Biochemist: The target is a DUF1801 domain-containing protein from Pseudomonadota: MTAPGVDALLRSVADGKLRQDCYFLVKLMQNVVGEPARVCGDSVLGFGSRPGRAAGAEGDFRLGFAPRRNEITLYLGGGLEGLETIVARLGKYRAGKACLHLKGLDGINPTVLQQLLVEANARARAG

The starting binder is a nanobody, numbered sequentially along its chain: QVQLQESGGGLVQAGGSLRLSCAASGNTEFIYMMGWYRQAPGKEREFVAAIDLLGTTNYADSVKGRFTISRDNAKNTVYLQMNSLKPEDTAVYYCASNRGRYWGQGTQVTVSS

In silico complex, binder last:
């Protein structure tokens, strides 16, 4: 069962296919991190906590994502440095400074996505 | 490109059972979820059941407790075990990947009283 704030954010995603992708991504990140989603700020679903960050602070999480109107923005707490080889195999994405923008998950290899999240979580946890 | 092939439909008496299969082929590495939808004559296509790559299952309330979705170890085939079938389960059943990104051609299930 999803926490009420998390469910409210997910229900707000108008596109049904994107919303279902987001529900799956919640399950995947929870599986990788071992902790449930929480709402960070107004629009980010965050998982885990980072060393040296106050609990609940913006950017506290190790992994997160934000559903947008027609895409999903992935946030990797340790950034993209050192992950380039995995990201290159991910599928269709647009890279930002410390984030990846996806047009949903249909163009994404979910096994590679899982590998990316596992490594990103480990890196964010260590540092 | 993903191709989905359903099988196992047919005619069955109320209270009986059927097992549907859906085999996926093509670029299956992009599939994170497979499931079943159904469409009765004159009605909208409706969700029945789904299973994701983590093994999590979801069911429509109307089939919960009677239908079971499962995944073969081969990872490219899902099954829908349909027990305690009722006439209102009569429909064309469609396999779908990633909640309808790809659809099968459908298989007819007819439950007689």
């Amino acid at each position: 069962m999803t926490a009420p704030g998390v469910d409210a954010l997910l229900r707000s995603v108008a596109d049904g296919k994107l919303r279902q992708d987001c529900y799956f991504l919640v399950k995947l990140m929870q599986n990788v991190v071992g902790e449930p989603a929480r709402v960070c700020g107004d629009s980010v679903l965050g998982f885990g906590s980072r060393p040296g960050r106050a609990a609940g602070a913006e950017g506290d999480f190790r992994l997160g994502f934000a559903p947008r109107r027609n895409e999903i923005t992935l946030y990797l707490g340790g950034g993209l440095e050192g992950l380039e080889t995995i990201v290159a195999r991910l599928g269709k994405y647009r890279a930002g400074k410390a984030c990846l923008h996806l047009k949903g998950l249909d163009g994404i290899n979910p096994t590679v996505l899982q590998q990316l999240l596992v490594e990103a979580n480990a890196r964010a946890r260590a540092g | 490109q993903v191709q989905l092939q359903e099988s196992g439909g047919g005619l069955v008496q109320a209270g009986g059972s059927l097992r549907l299969s859906c085999a996926a082929s093509g670029n299956t590495e992009f599939i994170y979820m497979m499931g079943w939808y159904r469409q009765a004559p004159g009605k909208e296509r409706e969700f029945v059941a789904a299973i994701d790559l983590l093994g999590t299952t979801n069911y429509a309330d109307s089939v919960k407790g009677r239908f079971t979705i499962s995944r073969d170890n081969a990872k490219n085939t899902v099954y829908l075990q349909m027990n305690s079938l009722k006439p209102e389960d009569t429909a064309v059943y469609y396999c779908a990947s990633n909640r309808g990104r790809y659809w099968g051609q459908g298989t007819q299930v007819t439950v007689s009283s």

How does it sit?

Structural biologist: Nothing here has been made or tested; structures and binding outcomes alike are computed. The nanobody's Y32, D52, L53 and L54 surround F24 on a target helix. Its F30 lies along the target's G107 to N109 loop, R99 meets target Q20, and R101 forms a salt bridge with target D106.

Biochemist: The first round is D52→T in CDR2, where the aspartate rests against target F24. Is that bad news for binding?

Structural biologist: Yes, predicted binding suffers badly. No reliable pose emerges, perhaps because the aspartate helps shape the loop.

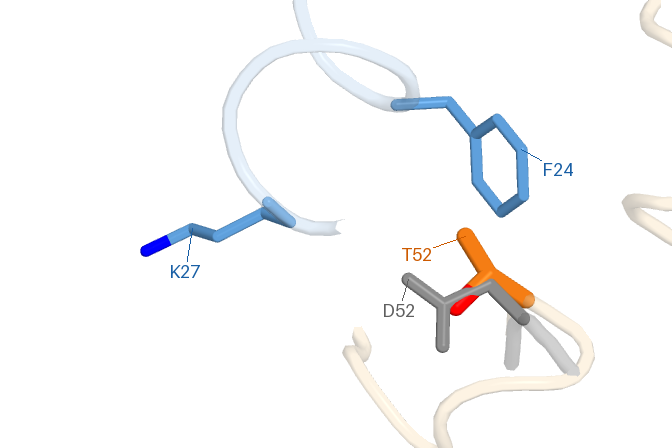
D52→T beside target F24 and K27, with the old side chain gray, the new one orange and target residues blue. These views use one predicted model apiece and draw its polar contacts as dashes; only those that persist from model to model count as bonds in the text.

Biochemist: CDR2's L53 touches target F24 and P110. Does binding get worse or better with L53→W?

Structural biologist: Better, the prediction says. Tryptophan keeps both contacts and reaches target T111 and Q114, so its broad ring probably covers surface that leucine leaves open. This becomes the running best.

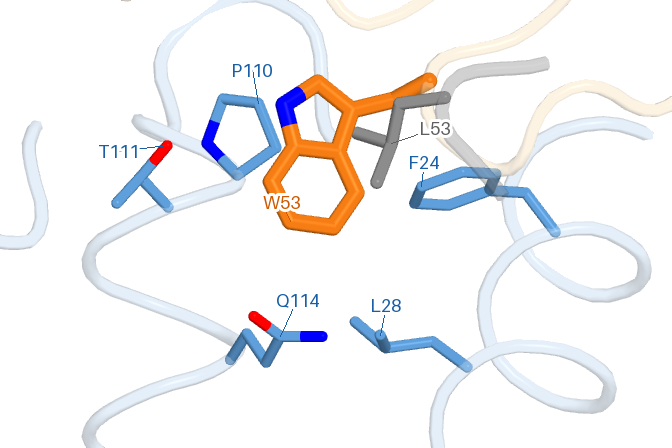
L53→W with target F24, L28, P110, T111 and Q114.

Biochemist: CDR1's M33 has no steady target contact. Is M33→Y a stronger binder than the running best?

Structural biologist: Yes, it is predicted to be stronger, and we keep it. Tyrosine lies against target Q20 and hydrogen-bonds to D21, plausibly putting an idle position to work. The nanobody's Y32 trades its own D21 bond for one to the target's I108 backbone.

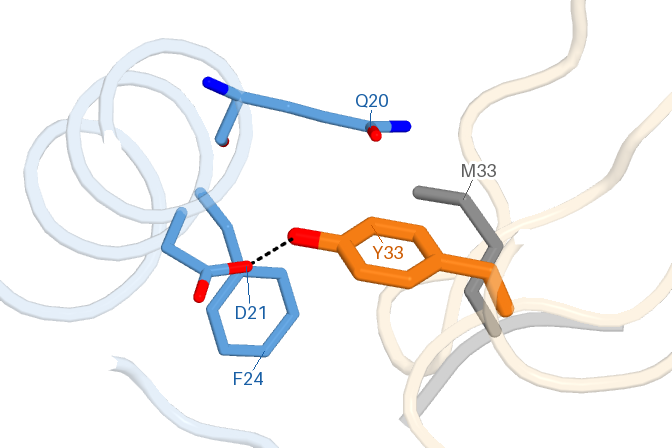
M33→Y with target Q20, D21 and F24.

Biochemist: W53 spans target F24, P110, T111 and Q114. How would you classify W53→Y?

Structural biologist: As affinity-reducing in the model. Tyrosine holds F24 and P110 and hydrogen-bonds to T111, but loses Q114. Broad coverage seems worth more than that polar bond, so tryptophan stays.

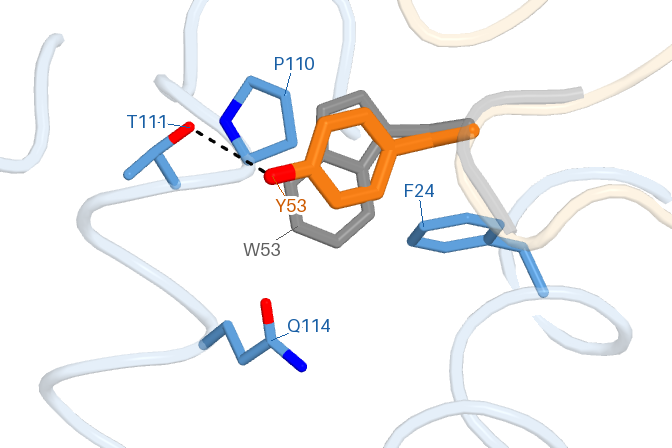
W53→Y with target F24, P110, T111 and Q114.

Biochemist: CDR1's E29 only grazes target N109 and P110. True or false: E29→Y would outperform the running best.

Structural biologist: False, it is expected to underperform. The ring merely brushes target I108 through P110, and the nanobody's T56 loses a hydrogen bond to target K27. The extra bulk apparently finds nowhere to settle.

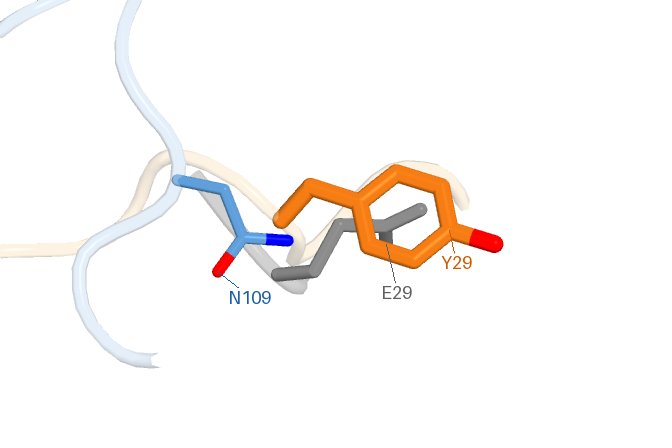
E29→Y beside target N109.

Biochemist: CDR1's Y32 contacts target F24, L105, I108 and P110, and bonds to the I108 backbone. Is Y32→S bad news?

Structural biologist: Yes, predicted binding falls sharply, with no trustworthy pose. Serine may offer too little nonpolar surface for this hydrophobic patch.

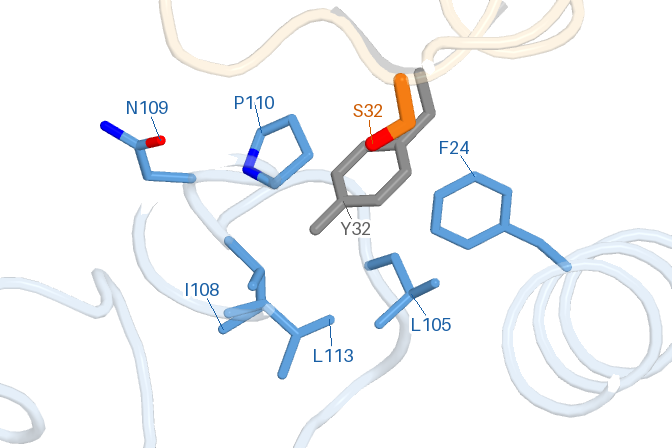
Y32→S with target F24, L105, I108 and P110.

Biochemist: CDR2's L54 nestles among target F24, K27 and L28. Worse or better with L54→P?

Structural biologist: Much worse, most likely; the model cannot place the binder with confidence. Proline shortens the side chain and constrains the backbone, and either could spoil the fit.

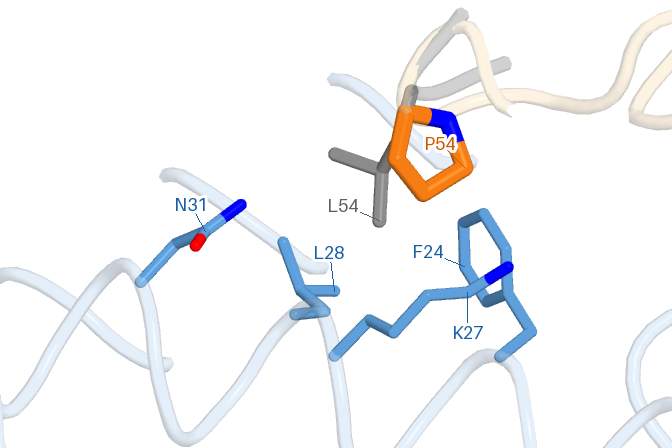
L54→P, overlaid on the earlier pose, with target F24, K27, L28 and N31.

Biochemist: Is L54→F, at that same spot, stronger than the running best?

Structural biologist: No, it is predicted to be weaker. Phenylalanine touches the same three residues, and the nanobody's Y32 gains a bond to the target's L105 backbone. But Y33 loses target Q20 and D21, and D52 loses F24, suggesting that the larger ring displaces the binder.

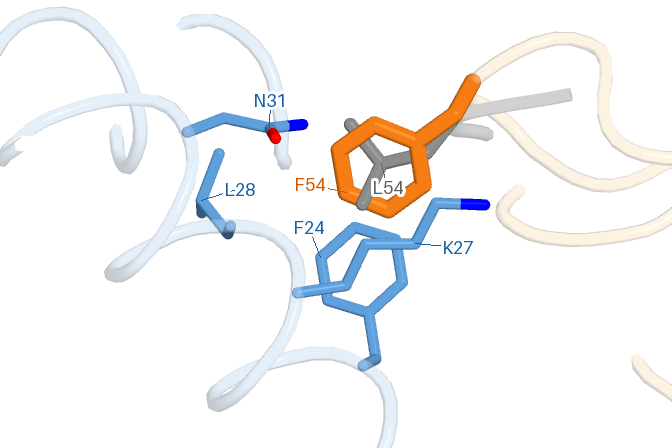
L54→F with target F24, K27, L28 and N31.

Biochemist: In the running best, D52 touches target F24 and also forms a salt bridge with K27. Classify D52→H.

Structural biologist: Strongly affinity-reducing, by prediction, and without a dependable pose. Histidine is bulkier and lacks the negative charge that suits the lysine; both may matter.

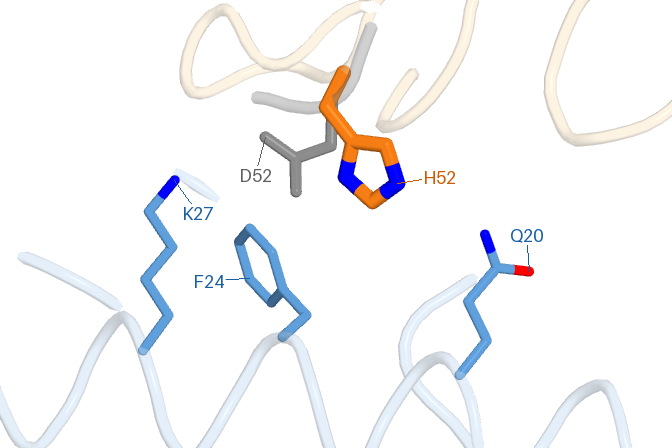
D52→H with target Q20, F24 and K27.

Biochemist: Back to Y32, lying between target F24 and the L105 to P110 stretch. True or false: Y32→T would outperform the running best.

Structural biologist: True, by a wide predicted margin, and it is carried forward. Threonine touches only F24, but CDR3 engages differently: N98 bonds to the target's D106 backbone, and R99 to the K17 backbone while easing off Q20. Removing the ring may let the binder reseat. Serine is small too, so threonine's extra methyl group and branched shape probably count.

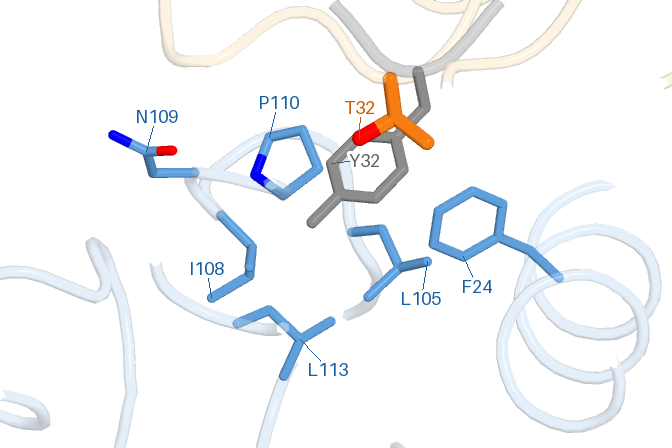
Y32→T with target F24, L105, I108 and P110.

Biochemist: Y33 now leans on target Q20 and hydrogen-bonds to its backbone and to D21. Is Y33→S bad news?

Structural biologist: Yes, computed binding drops steeply and the pose is uncertain. Serine retains a hydroxyl but is presumably too short to deliver it to those partners.

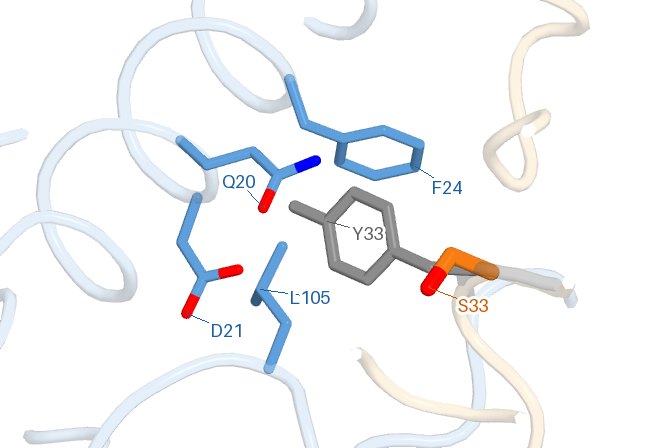
Y33→S, overlaid on the earlier pose, with target Q20, D21, F24 and L105.

Biochemist: CDR3's N98 sits against target D106 and bonds to its backbone. Worse or better with N98→L?

Structural biologist: Far worse in the prediction, with no convincing placement. Leucine is similar in size but its side chain cannot hydrogen-bond, which points to a need for the amide.

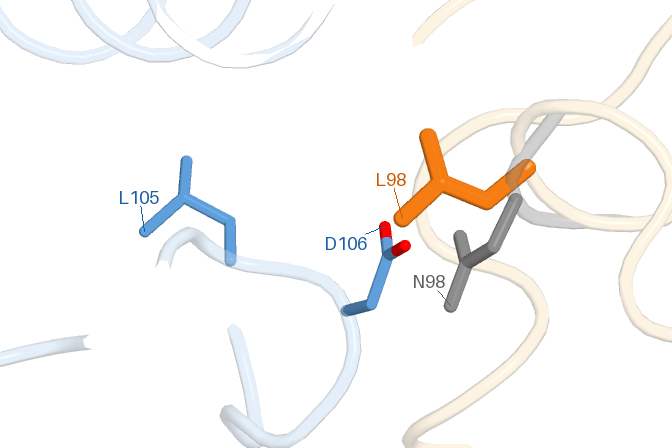
N98→L, overlaid on the earlier pose, with target L105 and D106.

Biochemist: CDR3's R101 also bonds to the target's D106 backbone. Is R101→K stronger than the running best?

Structural biologist: No, they are predicted to be about equivalent, so arginine stays. Lysine only skims D106, suggesting the bond is dispensable, at least while the positive charge remains.

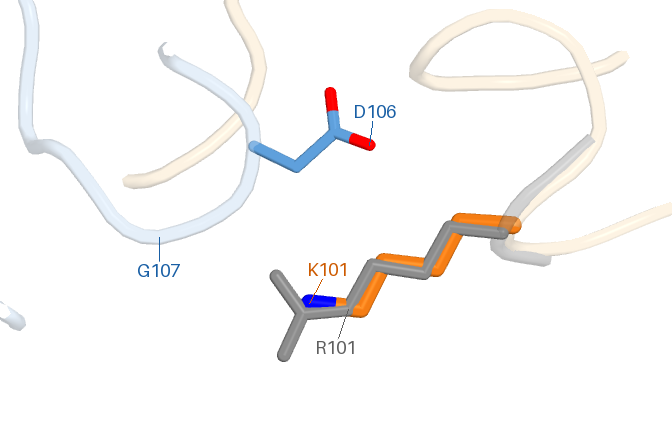
R101→K with target D106 and G107.

Biochemist: E29 now rests against target N109. Classify E29→R.

Structural biologist: Affinity-reducing, as modelled. Arginine makes glancing contact with target N109 and P110, and the nanobody's N98 no longer nestles against target D106. Reversing the charge could disturb the fit, though these contacts do not show how.

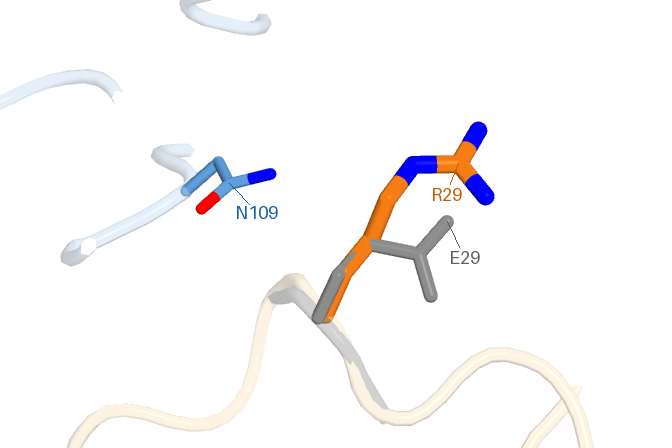
E29→R beside target N109.

Biochemist: CDR3's R99 hydrogen-bonds to target Q20 and the K17 backbone, and forms salt bridges with D21 and D106. True or false: R99→E would outperform the running best.

Structural biologist: False, it is expected to fall far short, and no credible pose appears. Glutamate would put a negative charge between two aspartates, probably turning attraction into repulsion.

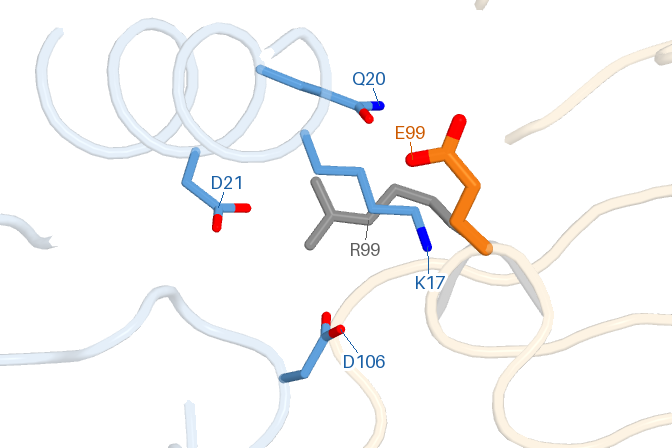
R99→E, overlaid on the earlier pose, with target K17, Q20, D21 and D106.

Biochemist: CDR1's F30 covers target G107, I108 and N109. Is F30→Y bad news?

Structural biologist: No, the prediction is neutral, and phenylalanine stays. Tyrosine keeps I108 and N109 but loses G107. The ring seems to do the work, with the hydroxyl adding nothing evident.

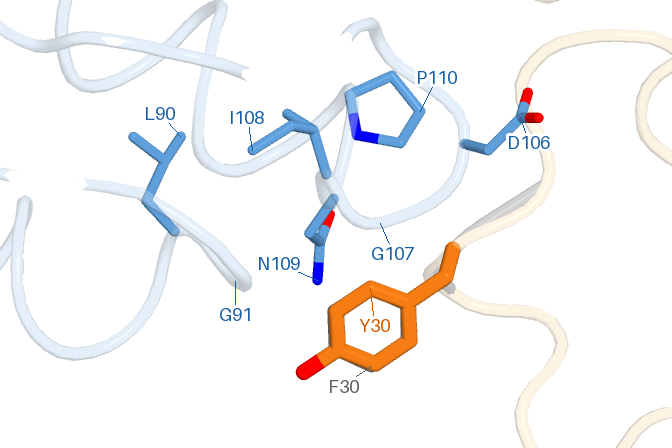
F30→Y with the target's D106 to P110 stretch, L90 and G91.

Biochemist: D52 still touches target F24. Worse or better with D52→Y?

Structural biologist: Much worse, most likely, with no settled pose. The ring may crowd the site, but small threonine also fares badly, so aspartate's charge or loop-shaping role is the likelier common explanation.

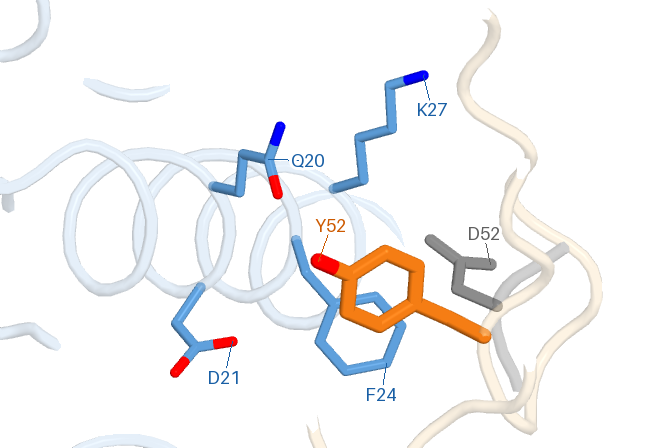
D52→Y with target Q20, D21, F24 and K27.

Biochemist: E29's one contact is still target N109. Is E29→T stronger than the running best?

Structural biologist: No, it is predicted to be far weaker, and its placement is unresolved. That lone contact does not explain so large a loss.

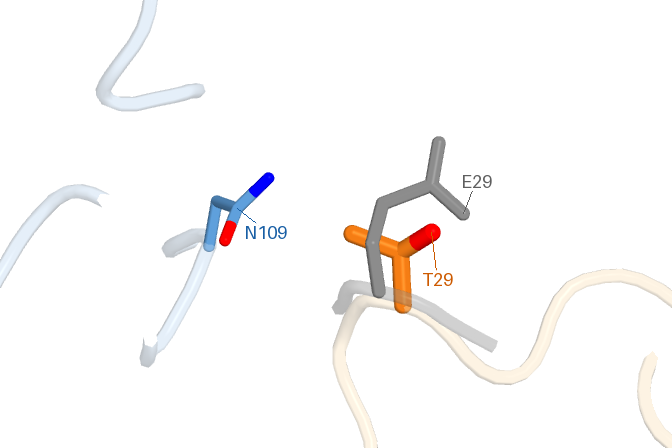
E29→T beside target N109.

Biochemist: Which design comes out best overall?

Structural biologist: The one carrying the mutations L53→W, M33→Y and Y32→T. It has a confidently modelled interface and is predicted to bind far better than the start: QVQLQESGGGLVQAGGSLRLSCAASGNTEFITYMGWYRQAPGKEREFVAAIDWLGTTNYADSVKGRFTISRDNAKNTVYLQMNSLKPEDTAVYYCASNRGRYWGQGTQVTVSS

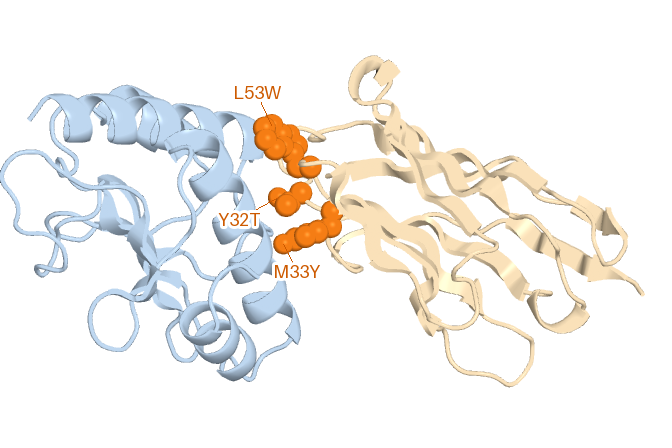
The final complex, with the target pale blue, the binder pale orange and the side chains that differ from the start as orange spheres.

Biochemist: So what does this target want from a binder?

Structural biologist: The predictions favor a closely fitted cluster around target F24: threonine at binder position 32, aspartate at 52, leucine at 54, and tryptophan at 53 reaching to target P110, T111 and Q114. On the polar side, they favor tyrosine at 33 for target Q20 and D21, asparagine at 98 for the D106 backbone, and arginine at 99 bridging D21 and D106. Glutamate is preferred at 29, for unclear reasons, while 30 accepts phenylalanine or tyrosine and 101 accepts arginine or lysine.

They argue against replacing D52, serine at 32 or 33, a smaller ring at 53, proline or phenylalanine at 54, leucine at 98, and a negative charge at 99.